# Fitting a nanobody to a bacterial DUF1778 protein

The surface this nanobody covers is a patch of helices and connecting loops on a bacterial DUF1778 domain-containing protein. It offers a mix of hydrophobic side chains, polar amides, acidic groups and exposed backbone.

Target sequence: MATTVNFTGAVDRDLLKRAKIIAAKTDTSVNALFNAELRHLVETFEAAEATGNQNYRRLLDFSLGRLAGDEAMRALGIDSEEDLFLLMAQAHLPMPRLPDAVTGDMVEQLKSLAG

Starting nanobody: QVQLQESGGGLVQAGGSLRLSCAASGGTIINFDMAWFRQAPGKAREFAAGINASDGSTDYEDSVKGRFTISRDNAKNTMYLQMNSLKPEDTAVYYCAALLRLFEIPLEELRNARYWGKGTQVTVSS

Predicted complex (target, then binder):
């Protein structure tokens, strides 16, 4: 339990800033939040590996942006985005991050519809 | 969306045989744990037989072992239940269930599966 090591990595600047705010508001630390999330990921991945199937790994690849949604659905053998999103929730995985360019285009599309 | 459709039920004399089918659409059954449950009048829905997605291993409720055989044909996207030596106590509505396998679970836990067929009636007369 008390065995810890230091780790140095690169993180998204805005994400870290927001995590520091959350840690301050909840009277905890970024380190505690990070270790909790890393533990969850490791334990979940290992439990899924024990099944011998690749379904969790495919969901993780989708979460990391390494698979498009349609590619993930084909690999999982489903044809519904709703089923994909429910499986993501069931796996406790975050939805993939949209690129900044896609985010900007989406905002302009929403403004035109509100028009 | 995954949809399941059972067929093959009917009326049969005790000692007879039936083969139930569960055809799947909107999903590929190779990735799903699948099971048959049955519900007799006035009773709770009970696990009868199940088949594991990855290695095809099977599990059976004790009262049907040796008489029922679960199998699947991935090319036809269909699961089967071969029921032999039928008894009046096998009379029930038979449901197929499917759950996309993320973690190892006992097959009877498919009681909590997301996808269910509407059921097919099996009636065994004495």
């Amino acid at each position: 339990m008390a065995t810890t090591v230091n780790f140095t990595g690169a993180v998204d600047r805005d994400l870290l800033k927001r995590a520091k705010i959350i840690a301050a508001k909840t009277d905890t630390s970024v380190n505690a939040l990070f270790n909790a999330e890393l533990r969850h990921l490791v334990e979940t991945f290992e439990a899924a590996e024990a099944t011998g199937n690749q379904n969790y790994r495919r969901l993780l690849d989708f979460s990391l942006g390494r698979l498009a949604g349609d590619e993930a659905m084909r690999a999982l053998g489903i044809d519904s985005e709703e089923d994909l999103f429910l499986l993501m929730a069931q796996a406790h995985l975050p939805m993939p991050r949209l690129p900044d360019a896609v985010t900007g285009d989406m905002v302009e599309q929403l403004k035109s519809l509100a028009g | 969306q995954v949809q399941l459709q059972e067929s093959g039920g009917g009326l049969v004399q005790a000692g007879g045989s039936l083969r139930l089918s569960c055809a799947a659409s909107g999903g590929t059954i190779i990735n799903f744990d699948m099971a048959w449950f049955r519900q007799a009048p006035g009773k709770a829905r009970e696990f009868a037989a199940g088949i594991n997605a990855s290695d095809g291993s099977t599990d059976y409720e004790d009262s049907v072992k040796g008489r029922f055989t679960i199998s699947r044909d991935n090319a036809k996207n269909t699961m089967y239940l071969q029921m032999n030596s039928l008894k009046p106590e096998d009379t029930a509505v038979y449901y197929c269930a499917a759950l996309l396998r993320l973690f190892e679970i006992p097959l009877e836990e498919l009681r909590n599966a997301r996808y269910w067929g509407k059921g097919t009636q099996v009636t065994v007369s004495s």

Every structure and effect on binding here is a model's prediction, presumably a reasonable guess but never a measurement. Residues are numbered sequentially along each chain, without an antibody numbering scheme.

At the start, binder residues 100 to 103, in the CDR3 loop, lie across the target's helices. The binder's N-terminus and CDR1 meet the target between L76 and D79, while binder R114 and Y115 reach target L86 and D83. Each mutant is made from the best design so far, called the reference, and compared with it.

## The rim and the CDR1 contacts

Q: What does S54→F + Y115→G do?

A: It brings a large predicted loss. Binder S54 donates a hydrogen bond to the backbone of target T51, and binder Y115 bonds to and rests against target D83. The mutant gives up both hydroxyls and cannot be placed reliably, though either change could be responsible.

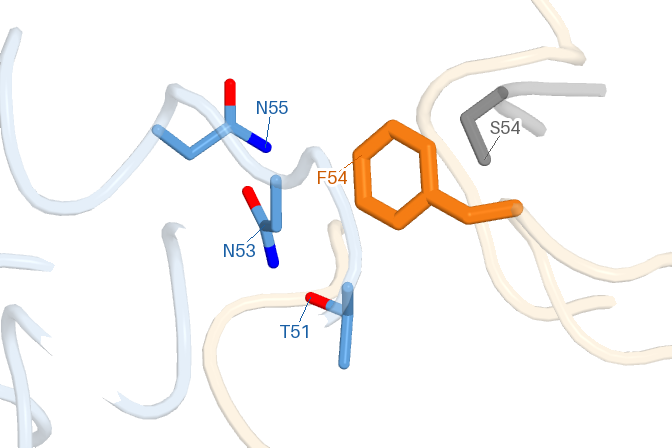
S54→F near target T51, N53 and N55, with the old side chain gray, the new one orange and target residues blue. These views use one predicted model apiece and draw its polar contacts as dashes; the text follows the consensus of the predictions, so the two can differ.

Q: How does T28→Q + R101→Q fare?

A: It comes out far ahead in the prediction and becomes the reference. Binder Q28 keeps the backbone hydrogen bond with target G77. Binder Q101 gives up arginine's contact with target T51, but retains the backbone bonds to target N53 and N55 and adds a side-chain bond to N53. The backbone of binder L100 also gains a bond to target Q90. A shorter, neutral amide may suit this asparagine-rich spot, but neither change is tested alone.

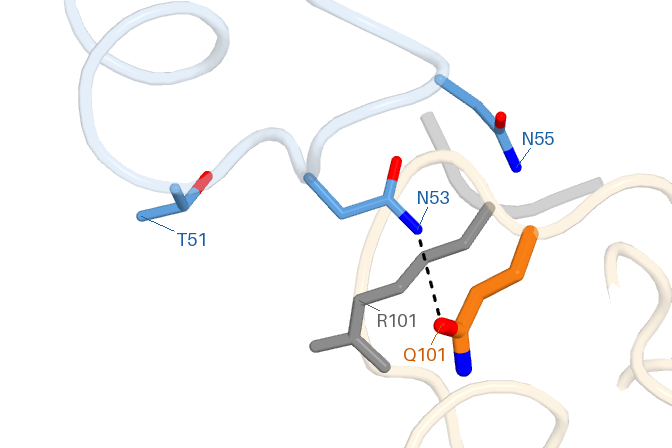
R101→Q beside target T51, N53 and N55.

## CDR3 against the helices

Q: What happens with G26→F + L100→Y?

A: It ranks about level, so the reference stays. Binder Y100 keeps leucine's contacts, reaches target I78, and hydrogen-bonds to target N55 and the backbone of target L76. Meanwhile, binder F26 loses glycine's backbone bond with target D79, and backbone bonds from binder Q1, V2 and Q28 vanish too. A gain in CDR3 may be cancelling a loss around CDR1.

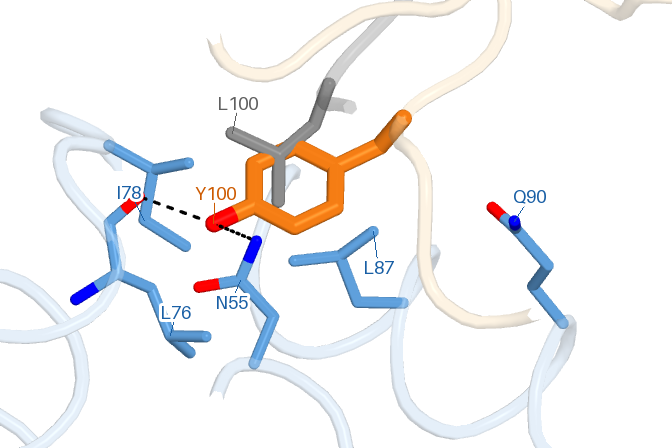
L100→Y among target N55, L76, I78, L87 and Q90.

Q: Where does G27→P + L99→K + L102→W + F103→H land?

A: Far lower in the ranking, with no dependable pose. In the reference, binder L99 leans on target Q90 and binder L102 nestles among target N55, Y56, Q90 and A91, while binder G27 and F103 only graze the surface. Tryptophan may be too large for the leucine's site, but four simultaneous changes obscure the cause.

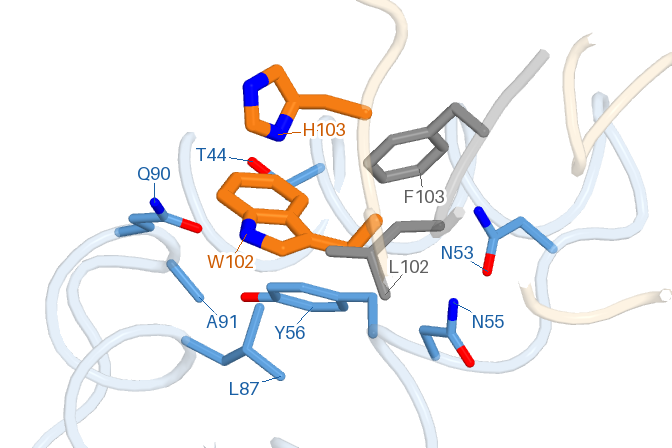
L102→W and F103→H with target T44, N53, N55, Y56, L87, Q90 and A91.

Q: And F32→Y + L100→I + L102→F + F103→Y?

A: The modelled interface deteriorates sharply, and the binder's position becomes uncertain. Binder F32 and F103 make only light contact in the reference, whereas both leucines are well engaged, with binder L100 against target N55, L76 and L87. Their replacements remain hydrophobic, so shape may matter here as well as greasiness.

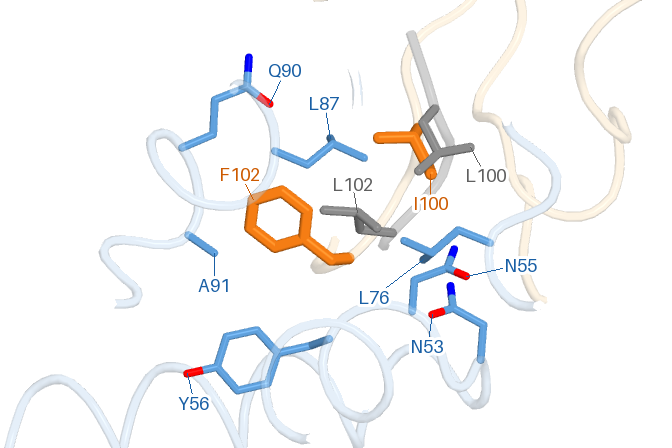
L102→F and L100→I with target N53, N55, Y56, L76, L87, Q90 and A91.

Q: What comes of L99→E + L100→Y?

A: A predicted gain, and both changes are carried forward. Binder Y100 again adds contact with target I78 and hydrogen bonds to target N55 and the L76 backbone. Binder E99 only brushes target Q90, where leucine sat more closely. Target N55 also gains a bond from binder N31 and loses one from the backbone of binder Q101. Tyrosine plausibly fits because the site is mixed: its ring covers hydrophobic side chains while its hydroxyl finds polar partners.

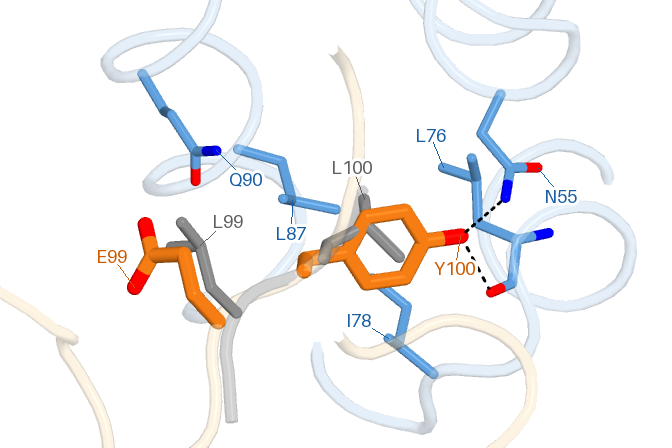
L100→Y and L99→E with target N55, L76, I78, L87 and Q90.

Q: How does Y100→F + L102→I compare?

A: It falls far behind in the prediction. Binder F100 covers the same residues as tyrosine but makes none of its hydrogen bonds. Binder I102 still meets target Y56, L59 and Q90, yet loses target N55 and A91. Both the missing hydroxyl and the altered branching could contribute.

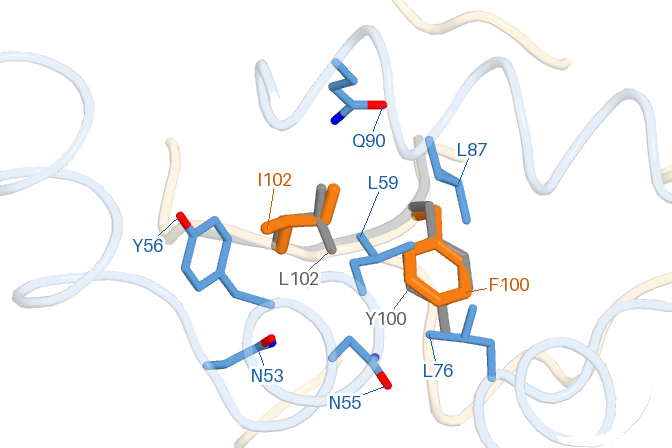
L102→I and Y100→F with target N53, N55, Y56, L59, L76, L87 and Q90.

## CDR3 and its neighbouring loops

Q: What is the effect of N52→S + D55→G + E104→I + E108→R?

A: The set is expected to enhance affinity, and it becomes the reference. None of the four original binder residues holds a steady contact. Afterwards only binder I104 does, lying against target A50 and T51, while binder L102 loses touch with target A91. Isoleucine probably suits the methyl groups of alanine and threonine better than glutamate does. The set also removes negative charge, which could help against an acidic target, so the credit cannot be assigned.

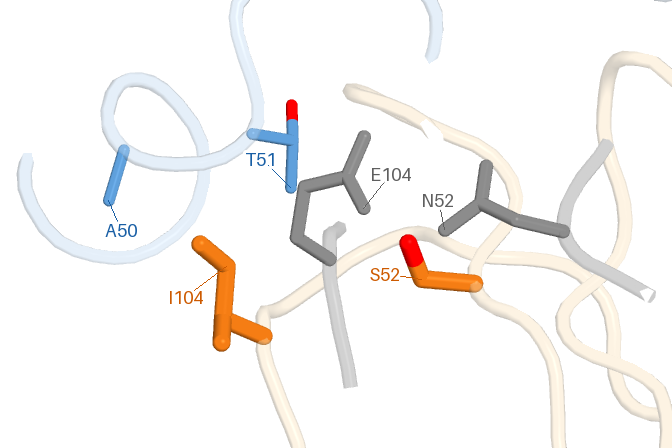
E104→I and N52→S, shown with target A50 and T51.

Q: What follows from N31→S + I104→K?

A: A large predicted loss. Binder N31 hydrogen-bonds to both target N55 and the backbone of target L76, and the shorter serine scarcely reaches them. Binder K104 only skims the patch that isoleucine covers. Each change thins a contact, so both may share the cost.

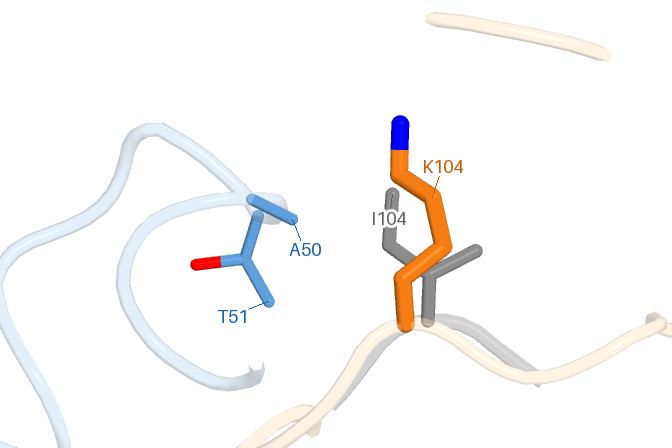
I104→K beside target A50 and T51.

Q: What about G26→S + N31→L + Y100→F + L102→N?

A: This mutant ranks far lower and finds no convincing position. It removes the groups with which binder N31 and Y100 bond to target N55 and L76, and puts a polar residue where binder L102 meets target L59. It also replaces binder G26, whose backbone pairs with target D79. Any of these could matter.

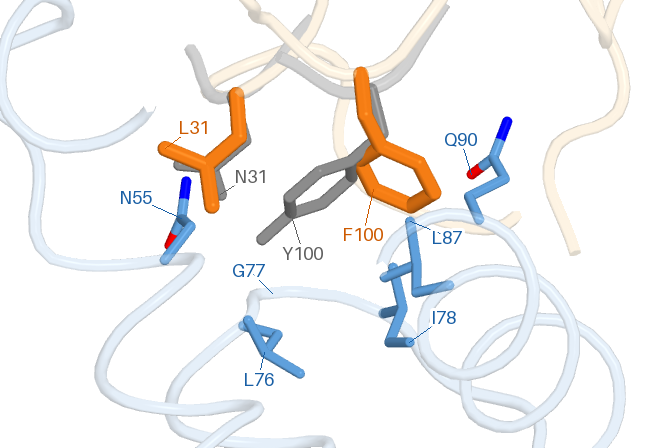
Y100→F and N31→L, overlaid on the reference pose, with target N55, L76, G77, I78, L87 and Q90.

Q: How does Q28→T + E99→L + Y100→L + I104→G turn out?

A: The modelled interface deteriorates greatly. Binder T28 keeps the backbone bond with target G77, but binder L99 lacks the bond that glutamate now makes to target Q90. Binder L100 loses tyrosine's hydrogen bonds and its reach to target I78, and binder G104 has no side chain to cover target A50 and T51. New hydrogen bonds from binder N31 apparently do not compensate.

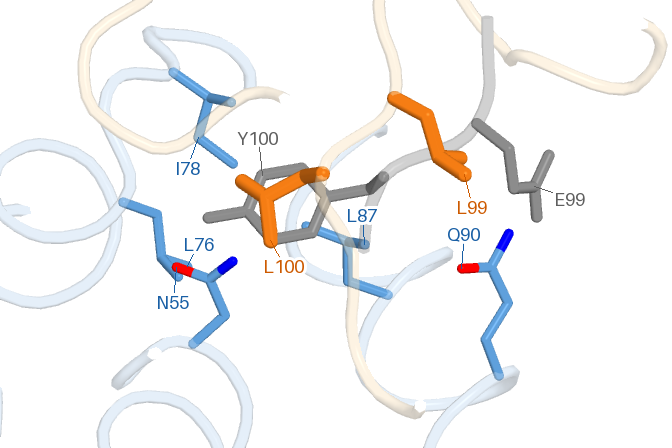
Y100→L and E99→L with target N55, L76, I78, L87 and Q90.

## The acidic edge

Q: What does R114→P + Y115→D bring?

A: It is expected to reduce affinity substantially. Binder R114 lies against target L86 and binder Y115 bonds to target D83, and neither replacement holds a contact. Despite some new contacts elsewhere, the existing backbone bonds from binder Q1, V2 and G26 to target D79 and D83 go too. Aspartate may be repelled by this acidic surface, and proline may distort the loop's base.

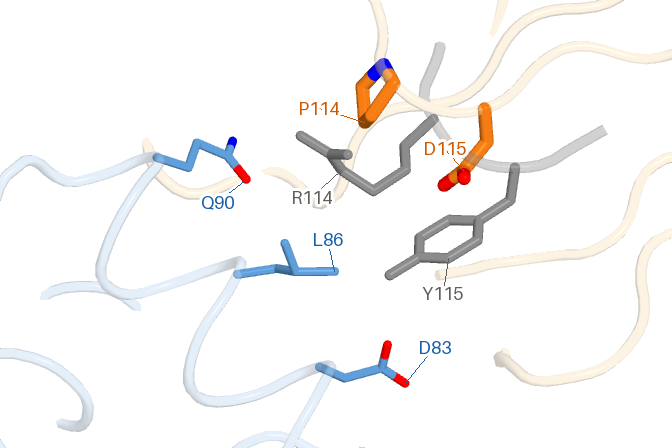
Y115→D and R114→P near target D83, L86 and Q90.

Q: Where does G27→F + S54→N rank?

A: Far below the reference. Binder F27, like glycine, hardly meets the target, and binder N54 just brushes target T51. The larger differences lie elsewhere: binder Q1, V2 and G26 lose their backbone bonds, even as binder R114 gains salt bridges with target E82 and D83. Glycine at 27 may permit a backbone shape that keeps its neighbours aligned.

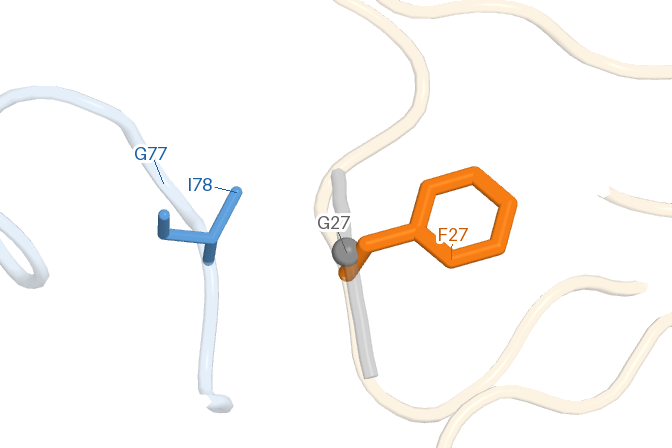
G27→F beside target G77 and I78.

## Across the CDR1 and CDR3 footprint

Q: What happens with G26→M + G27→L + L102→M + R114→N?

A: The prediction puts it far behind, without a trustworthy pose. Both glycines, which lie along the target loop from G77 to D79, acquire bulky side chains. The binder residues resting on target L59 and L86 change as well. Lost CDR1 flexibility is one possible cause among several.

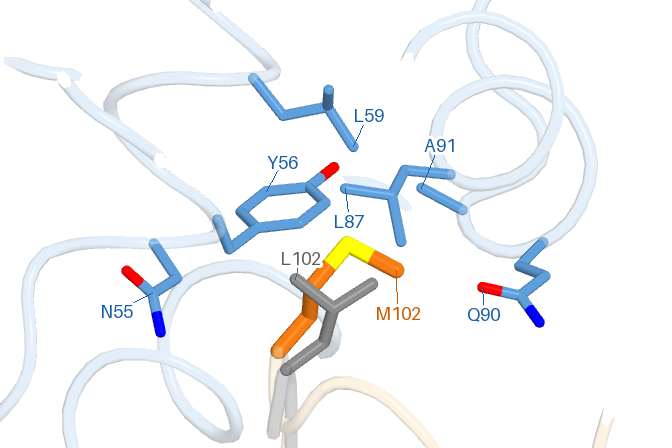
L102→M among target N55, Y56, L59, L87, Q90 and A91.

Q: How does N31→R + L102→R + F103→V + R114→G do?

A: It shows a large predicted loss, and no reliable complex emerges. In the current reference, binder F103 spreads over target T44, A47, A48 and Y56, an area valine is probably too small to cover. Arginine at binder 102 would bring charge beside target L59, and the side chains of binder N31 and R114 are no longer there to make their contacts.

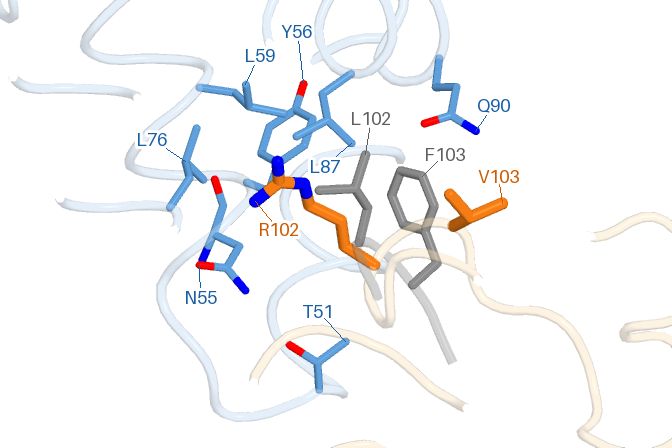
L102→R and F103→V, overlaid on the reference pose, with target T51, N55, Y56, L59, L76, L87 and Q90.

Q: What is the result of G27→P + Y100→S?

A: Predicted affinity drops steeply, and the binder's placement is unresolved. Serine keeps a hydroxyl but lacks the ring that covers target L76, I78 and L87, and it probably cannot reach tyrosine's polar partners. Proline may separately constrain CDR1.

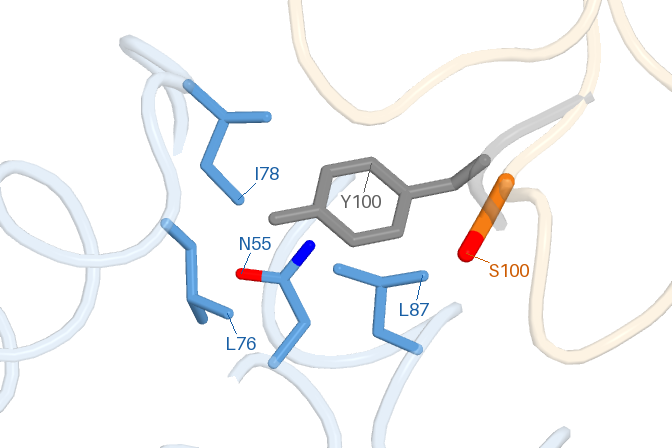
Y100→S, overlaid on the reference pose, with target N55, L76, I78 and L87.

Q: And Q101→F + L102→I?

A: It ranks far lower, with an uncertain pose, so the reference stands. Phenylalanine cannot make the side-chain bond from binder Q101 to target N53, and isoleucine reshapes the residue lying against target N55 and L59. Both mutants carrying L102→I fall behind, but each includes another change.

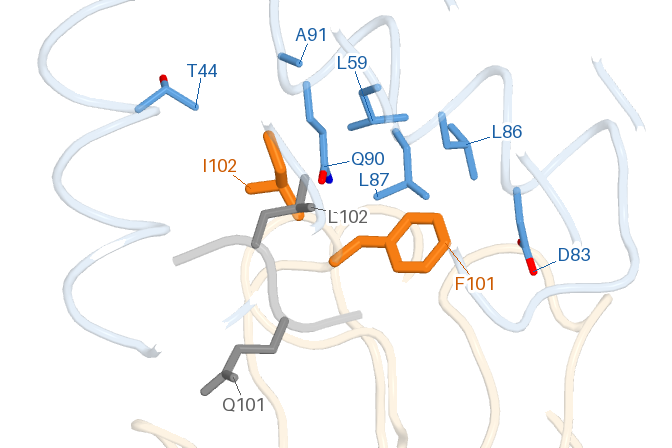
L102→I and Q101→F with target T44, L59, D83, L86, L87, Q90 and A91.

## The whole interface

The best design carries T28→Q + N52→S + D55→G + L99→E + L100→Y + R101→Q + E104→I + E108→R. It ranks far higher than the start, and its interface is predicted with confidence.

Final sequence: QVQLQESGGGLVQAGGSLRLSCAASGGQIINFDMAWFRQAPGKAREFAAGISASGGSTDYEDSVKGRFTISRDNAKNTMYLQMNSLKPEDTAVYYCAAEYQLFIIPLRELRNARYWGKGTQVTVSS

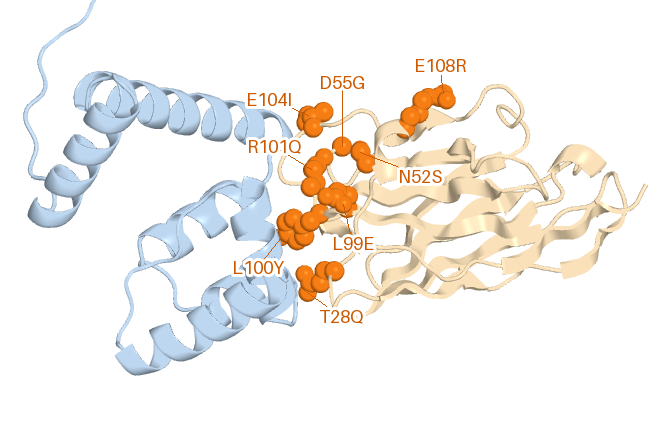
The final complex, with the target pale blue, the binder pale orange and side chains that differ from the start as orange spheres.

So what does this target want? Because the changes always come in groups, preferences at single positions are inferences. The predictions favor a CDR3 that combines hydrogen bonding with hydrophobic cover. Tyrosine at binder 100 lies over target L76, I78 and L87 and, like binder N31, bonds to target N55 and the L76 backbone. Beside it, binder Q101 offers an amide to target N53, and binder E99 bonds to target Q90. Hydrophobic side chains follow: binder L102 for target L59, binder F103 for the surface around target A47 and Y56, and binder I104 for target A50 and T51.

At the acidic edge, the predictions favor glycines at binder 26 and 27, intact backbone bonds to target G77, D79 and D83, and keeping binder R114 and Y115. They disfavor mutants that put bulk or proline at binder 27, remove the ring or hydroxyl at 100, replace the leucine at 102, place charge at 104, or set an acid beside target D83.